# A Nanobody on a Gene Transfer Agent-like Protein, Mutation by Mutation

The surface this nanobody covers is a mixed one. Greasy side chains line one face of a target helix, polar loop residues sit at one side, and charged groups of both signs lie around the edge. A binder here has to pack against the first, hydrogen bond with the second and choose its charges carefully for the third.

The target is a gene transfer agent (GTA) like protein from Nitrobacter, possibly one domain of it. Gene transfer agents are phage-like particles that some bacteria use to pass DNA between cells. The structures here are computed, and so are the outcomes: each shift in binding reflects how a structure prediction model scored that variant's interface, not a measurement.

Target sequence: MTDHSTSPSSRQLQFAGKVRTFNLNDPRVLAMILGGAKLKQVAKMVTIARLGIGRAPLAGQYGDTPEACHKRFLEQVYSVTDVENVIALGLIGGGMAEDEAFALVDEHVSGKPLSANALIASETIAAFCDRSEKTKQTP

Starting nanobody: QVQLQESGGGLVQAGGSLRLSCAASGSTIEDYVMGWYRQAPGKQRELVAVINEEGTYEADSVKGRFTISRDNAKNTVYLQMDSLRPEDTAVYYCNAQDYGDLPLQYWGQGTQVTVSS

Modelled complex:
């Protein structure tokens, strides 16, 4: 019997006083990220306000795809918003309720020094992108 | 890259059931977040359900009534729609979301579902 909570995209990371599961490979989280649905169709109002009304949650330098976001972390040109959104979406994809995930981000990420939290976000996005980096683009 | 063909739409009485199918070709559905969206006249397209290898999600408006599933061997995604209501009347679209470096989304042409009272 396969336990999907231990998937290749899942990471167990120390955050906010506990080891917590981060996993962007959740279909609702991916629908939020990939722009296939308006955020209001898949998320509570507090989530819409936090991730950006009318914008893709991982929008930024290089684009709004997970790979673009990953590149921002690899090149250390990520924003505060990148760190906040990757952590929140990772927690949600790992099973945490939306309200709880954003409460933890408010308490432990927003307005705090970024270095430790940027590492958590970087690990989370890398785990997803490494999972999805196949030779789909082979000519 | 992936081509999507919906089927199974039609006219059904309120309280009835219908099963939509989305046959994919050109790529395996295992490489995508597969989903169903719907658009009623004069409304914005809305998410109904999504599925990948990690799990499923159905929108709150259909939870408990609609179930998304997939058959990887047939490269097909399904939407089982039970306890249908007139407000479920819409064109239903299949969607494949690529989460690699390729173009992000692929859509089918849609199938009409009409629920009479």

Residues are numbered sequentially along each chain, not by an antibody scheme. In the starting model, the nanobody's Val33 (CDR1) and Tyr99 (CDR3) packed on the target's Leu30, while Gln97 (CDR3) packed on Leu34. In CDR2, Asn52 and Glu53 hydrogen bonded to Asn25, Glu54 reached Ser7 and Asn23, and Tyr57 lay against Arg28. Framework residues Tyr37, Arg45 and Leu47 covered the stretch from Ala37 to Val42.

## 1. Glu53Gly

The first mutant carried Glu53Gly, in CDR2, and its modelled interaction was far weaker. Glu53 had hydrogen bonded to the target's Asn25 and formed a salt bridge with Arg131. Glycine has no side chain to do either, which probably explains much of the loss. The model no longer placed the binder with confidence, so there were no new contacts to read. Glu53 stayed in the working design.

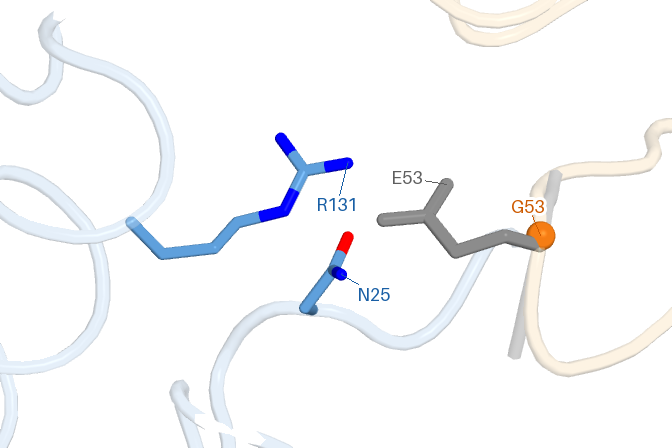
Close-up of Glu53Gly laid onto the earlier design's pose, with the old side chain in gray, the new one in orange and target residues Asn25 and Arg131 in blue. The close-ups each come from a single predicted structure, whose polar contacts are dashed; the text counts only contacts that most of the models share.

## 2. Asp98Tyr

Asp98Tyr, in CDR3, improved predicted binding and was carried forward. The direct contacts hardly explain it: Asp98 had only grazed the target's Leu34 and Lys136, and Tyr98 did much the same. The differences appeared next door, where the binder's Gln97 now hydrogen bonded to the backbone of Gly36 and Asp101 packed on Glu67. The larger, aromatic tyrosine may have helped the loop settle, but that is an inference.

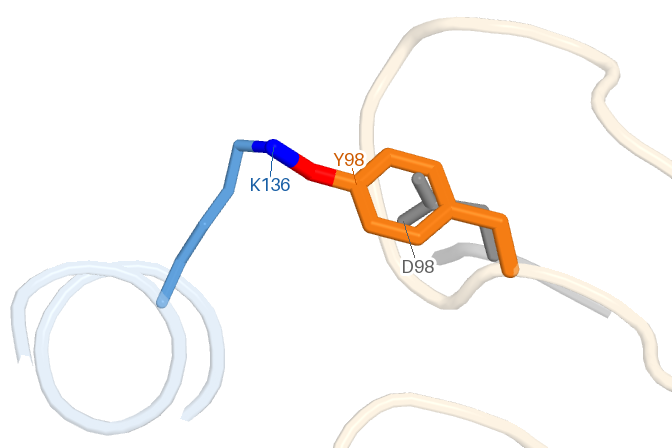
Close-up of Asp98Tyr, with target residue Lys136 drawn.

## 3. Gln97Gly + Tyr99Val

This mutant paired two CDR3 mutations, Gln97Gly and Tyr99Val, and the modelled interaction became much weaker. In the working design, the side chain of Gln97 hydrogen bonded to the backbone of the target's Leu34 and Gly36 and also packed on Leu34. Tyr99 packed on Leu30 and Arg131. Both replacements are smaller and neither can form a side-chain hydrogen bond, a likely reason for the drop. The model found no placement it trusted, and the pair cannot show which mutation cost more. Neither was kept.

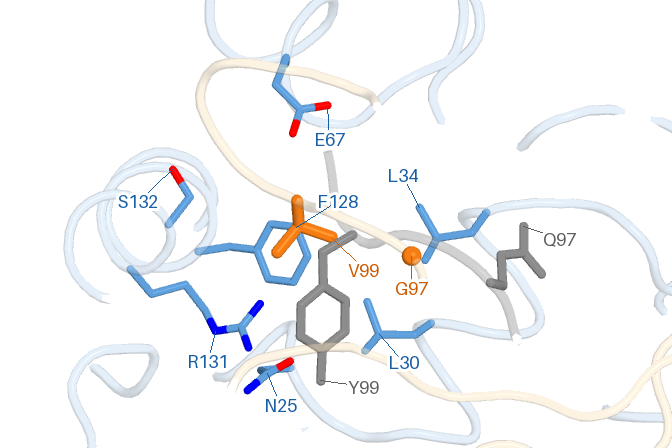
Close-up of Gln97Gly and Tyr99Val, with target residues Asn25, Leu30, Leu34, Glu67, Phe128, Arg131 and Ser132 drawn.

## 4. Asn52Phe + Gln97Val

Asn52Phe in CDR2 was combined with Gln97Val in CDR3, and predicted binding was sharply reduced. Asn52 had hydrogen bonded to the target's Asn25 while packing on Pro27, and Gln97 had held the backbone of Leu34 and Gly36. Phenylalanine and valine are greasy and cannot replace those side-chain hydrogen bonds, which probably hurt. With the predicted pose now uncertain, the damage could not be divided between them. The working design was unchanged.

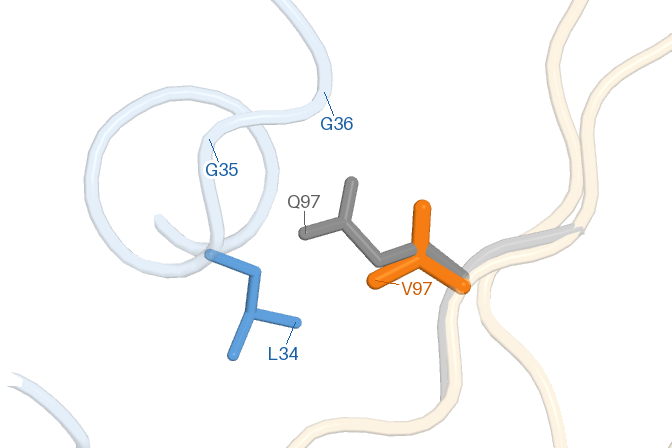
Close-up of Gln97Val laid onto the earlier design's pose, with target residues Leu34, Gly35 and Gly36 drawn.

## 5. Gln97Phe + Tyr98Asp

Here Gln97Phe came with Tyr98Asp, two neighbors in CDR3, and the modelled interaction was again far weaker, with no dependable pose. Tyr98Asp simply restored the starting residue, which had supported a well-defined interface in the starting model. That makes Gln97Phe the likelier source of most of the damage. Phenylalanine offers bulk and grease against the target's Leu34 but cannot hydrogen bond to the backbone there as glutamine did. Gln97 and Tyr98 both stayed.

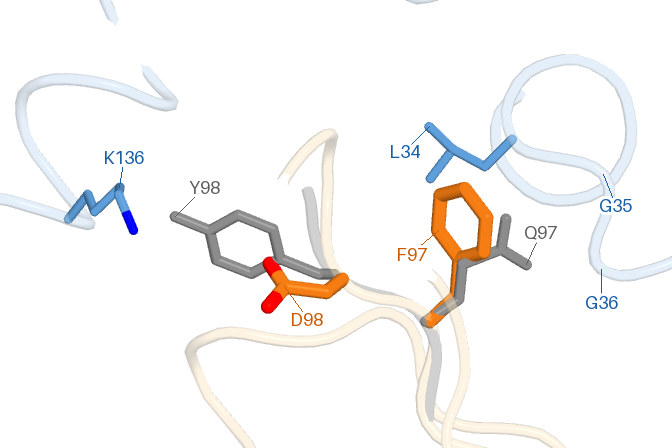
Close-up of Gln97Phe and Tyr98Asp laid onto the earlier design's pose, with target residues Leu34, Gly35, Gly36 and Lys136 drawn.

## 6. Asn52Val + Glu53Asp

Two adjacent CDR2 mutations, Asn52Val and Glu53Asp, left predicted binding much reduced. Both original side chains hydrogen bonded to the target's Asn25, and Glu53 also bridged to Arg131. Valine cannot make the hydrogen bond. Aspartate keeps the negative charge but is shorter, so it may not have reached as well. The model lost confidence in the placement, and the two effects remain tangled. Asn52 and Glu53 were retained.

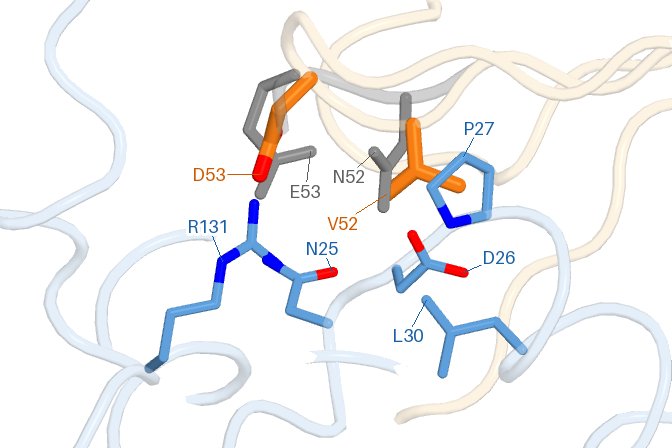
Close-up of Asn52Val and Glu53Asp laid onto the earlier design's pose, with target residues Asn25, Asp26, Pro27, Leu30 and Arg131 drawn.

## 7. Glu54Tyr + Tyr99Val

Glu54Tyr, in CDR2, was tried together with Tyr99Val, in CDR3, and the modelled interaction weakened greatly. Glu54 had hydrogen bonded to the target's Ser7 and packed on Asn25, while Tyr99 had packed on Leu30 and Arg131. Tyrosine is much bulkier than glutamate, and it may have fitted poorly among these polar loop residues. Since the binder was no longer confidently placed, that stays a guess, and valine at 99 could share the blame. Both mutations were dropped.

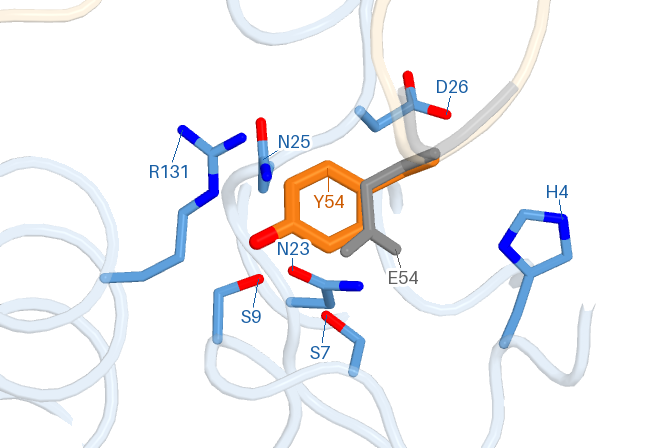
Close-up of Glu54Tyr laid onto the earlier design's pose, with target residues His4, Ser7, Ser9, Asn23, Asn25, Asp26 and Arg131 drawn.

## 8. Val33Ile + Ile51Ser

Val33Ile in CDR1 and Ile51Ser in CDR2 were made together, and predicted binding fell steeply. Val33 had packed on the target's Leu30, whereas Ile51 had only brushed Pro27. The valine-to-isoleucine mutation is modest, adding a little greasy bulk. Ile51Ser is the larger chemical change, putting a small polar side chain in place of a greasy one, and may have mattered more. No reliable pose emerged to test that, and the working design kept both original residues.

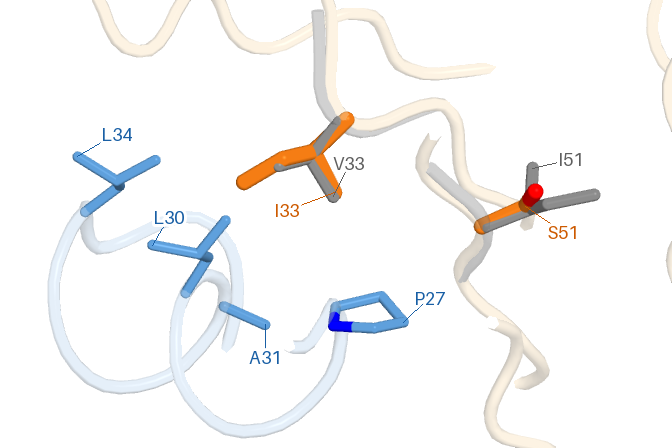
Close-up of Val33Ile and Ile51Ser laid onto the earlier design's pose, with target residues Pro27, Leu30, Ala31 and Leu34 drawn.

## 9. Tyr99Ser + Leu102Arg

Tyr99Ser and Leu102Arg, both in CDR3, gave a stronger modelled interaction, and both entered the working design. Tyr99 had packed on the target's Leu30 and Arg131; the smaller Ser99 hydrogen bonded to Arg131 instead. Residue 102 had no steady contact with the target as either leucine or arginine. Nearby, the binder's Pro103 now packed on Thr65. Trimming bulk at 99 may have let the loop sit differently, but the improvement belongs to the pair.

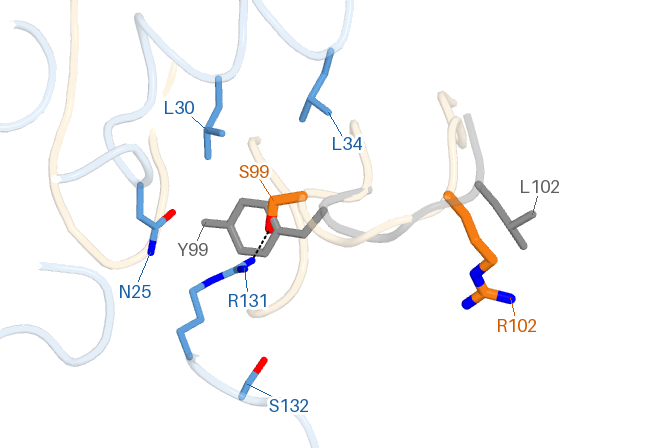
Close-up of Tyr99Ser and Leu102Arg, with target residues Asn25, Leu30, Leu34, Arg131 and Ser132 drawn.

## 10. Tyr57Asp + Gln97Arg

This mutant joined Tyr57Asp in CDR2 to Gln97Arg in CDR3, and predicted binding was greatly reduced. Tyr57 had packed on the target's Arg28. On charge alone, an aspartate beside that arginine might look attractive, yet it gives up the broad aromatic surface. Gln97, meanwhile, had packed on Leu34 and Gly36 and hydrogen bonded to the backbone of Gly36. The lost tyrosine packing is one plausible cause, but the model gave no firm pose and the arginine may have contributed as much. Neither mutation was adopted.

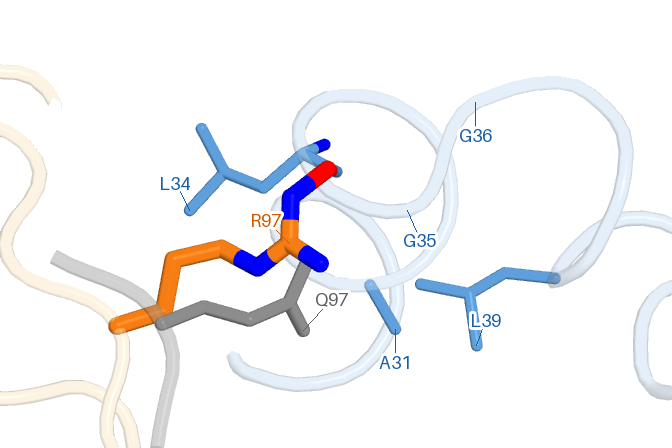
Close-up of Gln97Arg, with target residues Ala31, Leu34, Gly35, Gly36 and Leu39 drawn.

## 11. Tyr57Trp + Tyr98Gln

Tyr57Trp and Tyr98Gln together made the modelled interaction far weaker. Tryptophan is aromatic like the tyrosine that packed on the target's Arg28, but it is larger, and the extra size may not have been accommodated. Tyr98 had made only light contact with Leu34, so its direct contacts give little clue to what glutamine changed. The binder's position became uncertain, and the share of each mutation is unknown. Both tyrosines remained.

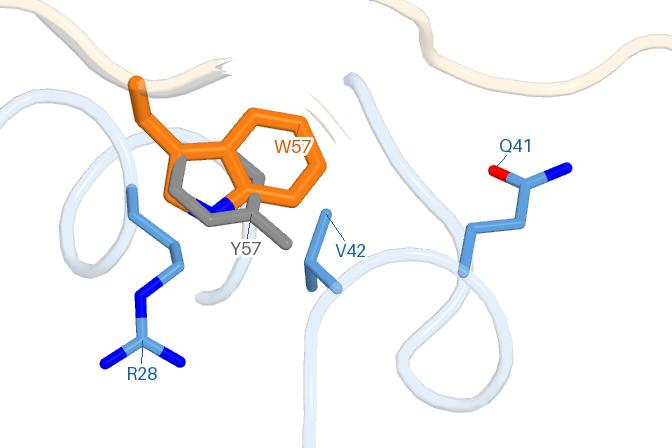
Close-up of Tyr57Trp laid onto the earlier design's pose, with target residues Arg28, Gln41 and Val42 drawn.

## 12. Ser99Phe

Ser99Phe, a single CDR3 mutation, weakened the modelled interaction, though without the collapse seen in several earlier mutants. Phe99 gave up the hydrogen bond to the target's Arg131 and packed on Leu34, Pro66, Glu67 and Phe128. The whole pose shifted: the binder's Leu47 gained packing on Ala31, while Tyr37 lost its contacts with Gly36 and Ala37. Phenylalanine's bulk probably drove the move. Why the new arrangement scored lower, despite its added packing, is not clear from the contacts. Ser99 was kept.

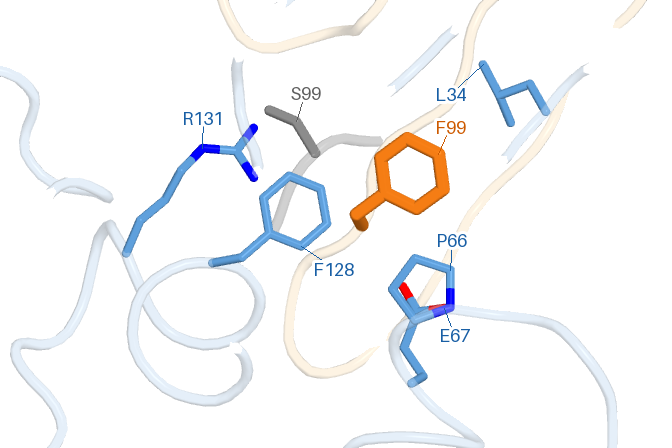
Close-up of Ser99Phe, with the old binder laid onto the new pose and target residues Leu34, Pro66, Glu67, Phe128 and Arg131 drawn.

## 13. Glu53Asn + Gln97Tyr

With Glu53Asn in CDR2 and Gln97Tyr in CDR3, predicted binding was essentially unchanged. Asn53 kept the hydrogen bond to the target's Asn25 but lost the salt bridge with Arg131. Tyr97 packed on Leu34, Pro66 and Phe128 and hydrogen bonded to Glu67. The pose shifted again, with Tyr37 leaving Gly36 and Ala37. Tyrosine can both pack and hydrogen bond, which may be how it stood in for glutamine. With no predicted gain, the working design stayed as it was.

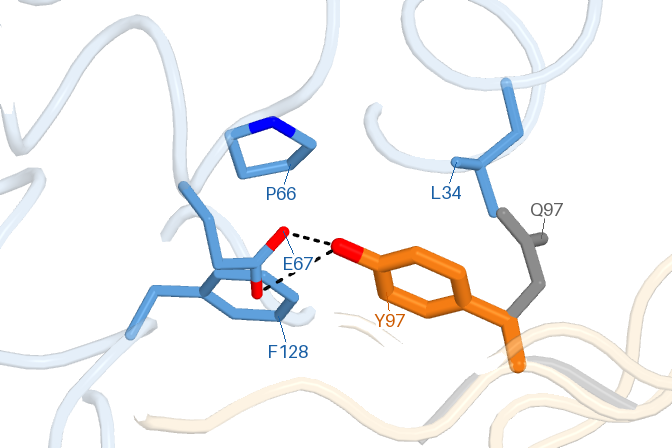
Close-up of Gln97Tyr, with the old binder laid onto the new pose and target residues Leu34, Pro66, Glu67 and Phe128 drawn.

## 14. Ser99Pro

Ser99Pro left the modelled interaction about where it was. Proline's side chain cannot hydrogen bond, so the link to the target's Arg131 disappeared, leaving only light touches on Leu34, Phe128 and Arg131. The even result suggests that the serine's hydrogen bond contributed little to the prediction. Ser99 nevertheless remained in the working design.

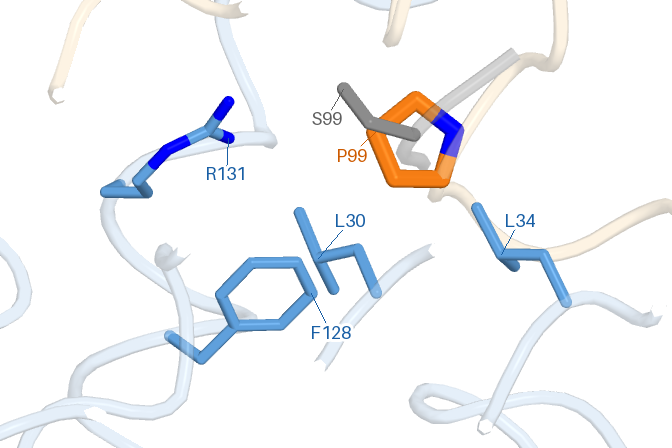
Close-up of Ser99Pro, with target residues Leu30, Leu34, Phe128 and Arg131 drawn.

## 15. Asp101Glu

Asp101Glu, also in CDR3, made no real difference to predicted binding. Asp101 sat close to the target's Glu67, a negative charge beside another. Glutamate is slightly longer but carries the same charge, and it only skimmed Glu67. Because the mutation kept the charge, the like-charge pairing was probably not relieved. The working design held on to Asp101.

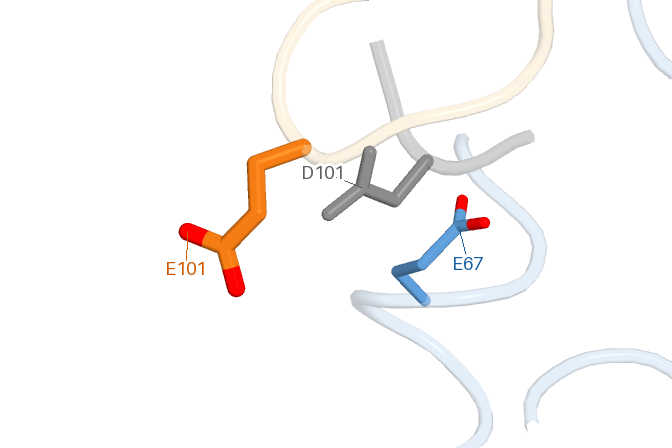
Close-up of Asp101Glu, with target residue Glu67 drawn.

## 16. Asn52Val + Gln97Ser

Asn52Val in CDR2 and Gln97Ser in CDR3 produced a much weaker modelled interaction and no trustworthy pose. Valine could not make Asn52's hydrogen bond to the target's Asn25. Serine is polar, like glutamine, but much shorter, so it probably could not reach the backbone of Gly36 or cover Leu34 in the same way. Either loss could have mattered, and the pair does not separate them. Asn52 and Gln97 stayed.

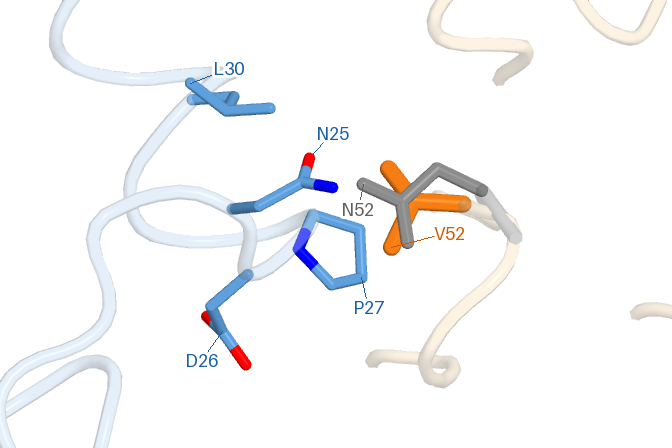
Close-up of Asn52Val laid onto the earlier design's pose, with target residues Asn25, Asp26, Pro27 and Leu30 drawn.

## 17. Glu54Gln + Pro103Ile

Glu54Gln in CDR2 and Pro103Ile in CDR3 improved predicted binding, and both were taken into the working design. Gln54 kept the hydrogen bond to the target's Ser7 and the packing on Asn25, but lost the hydrogen bonds to Ser9 and Asn23. Ile103 packed on Leu34 and Asp64 as well as Thr65, where Pro103 had touched only Thr65. In the framework, Tyr37 moved from Gly36 and Ala37 to Gln41 and Val42. Isoleucine's greasy surface against Leu34 is a reasonable explanation, though the gain was not isolated from Glu54Gln.

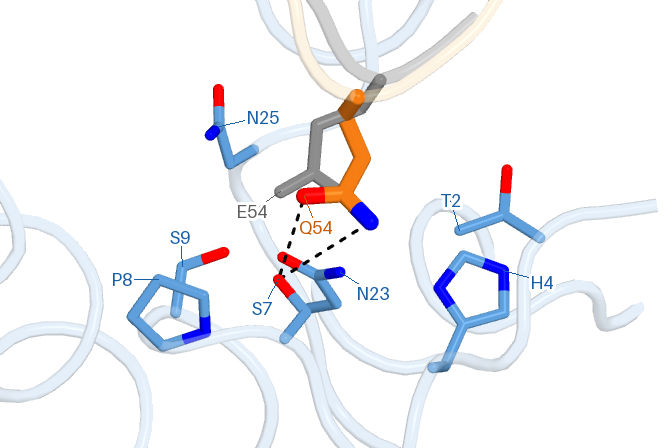
Close-up of Glu54Gln, with target residues Thr2, His4, Ser7, Pro8, Ser9, Asn23 and Asn25 drawn.

## The best design

That mutant was the overall best, with far stronger predicted binding than the starting nanobody and a confidently modelled interface. It carries Glu54Gln, Asp98Tyr, Tyr99Ser, Leu102Arg and Pro103Ile.

Final design: QVQLQESGGGLVQAGGSLRLSCAASGSTIEDYVMGWYRQAPGKQRELVAVINEQGTYEADSVKGRFTISRDNAKNTVYLQMDSLRPEDTAVYYCNAQYSGDRILQYWGQGTQVTVSS

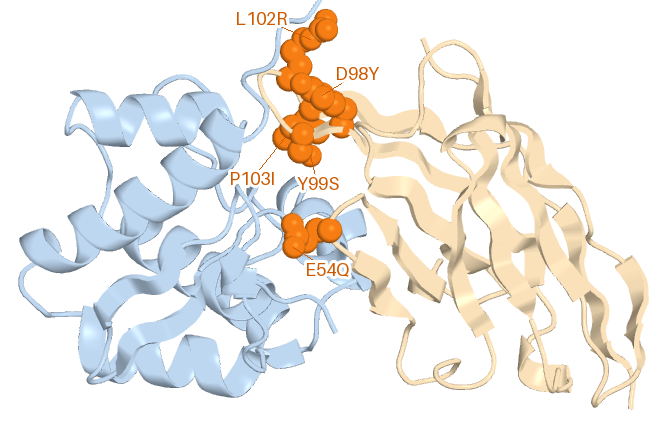
The whole final complex, with the target in pale blue, the binder in pale orange and the side chains that differ from the start as orange spheres.

## What this target wants from a binder

The predictions favor polar CDR2 side chains facing the target's Asn25 and Ser7. At 53, glycine alone was very costly, while asparagine, which kept the hydrogen bond to Asn25, was tolerated alongside Gln97Tyr. Asparagine looks best kept at 52: phenylalanine and valine both appeared in failed predictions, though always with a partner mutation. At 54, glutamate and glutamine both reached Ser7, so a negative charge does not seem essential there. Tyrosine remains the favored residue at 57, against Arg28, with the caution that aspartate and tryptophan were tested only in pairs.

In CDR3, position 97 favors a side chain that can both pack on Leu34 and hydrogen bond. In the final model, Gln97 does so, bonding to Lys38 and the backbone of Leu30. Glycine, valine, phenylalanine, arginine and serine all accompanied collapses, with the case against phenylalanine the clearest. Tyrosine was workable, but with a shifted pose. Position 98 favors tyrosine over aspartate, for reasons the contacts leave open. Position 99 accepts serine or proline, and phenylalanine is best avoided in this background. Isoleucine at 103 is a promising greasy contact for Leu34 and Thr65, with its individual benefit unproven.

Around these sits a supporting rim. Val33 packs on Pro27 and Leu30, and framework residues Tyr37, Arg45 and Leu47 cover Gln41 and Val42. Near Glu67, aspartate and glutamate at 101 scored alike, and a neutral or positive side chain there was never tried. Overall, the predictions favor keeping the hydrogen bonds to the Asn25 loop and the polar grip of residue 97, then adding greasy contact around Leu34 without forcing bulk into position 99.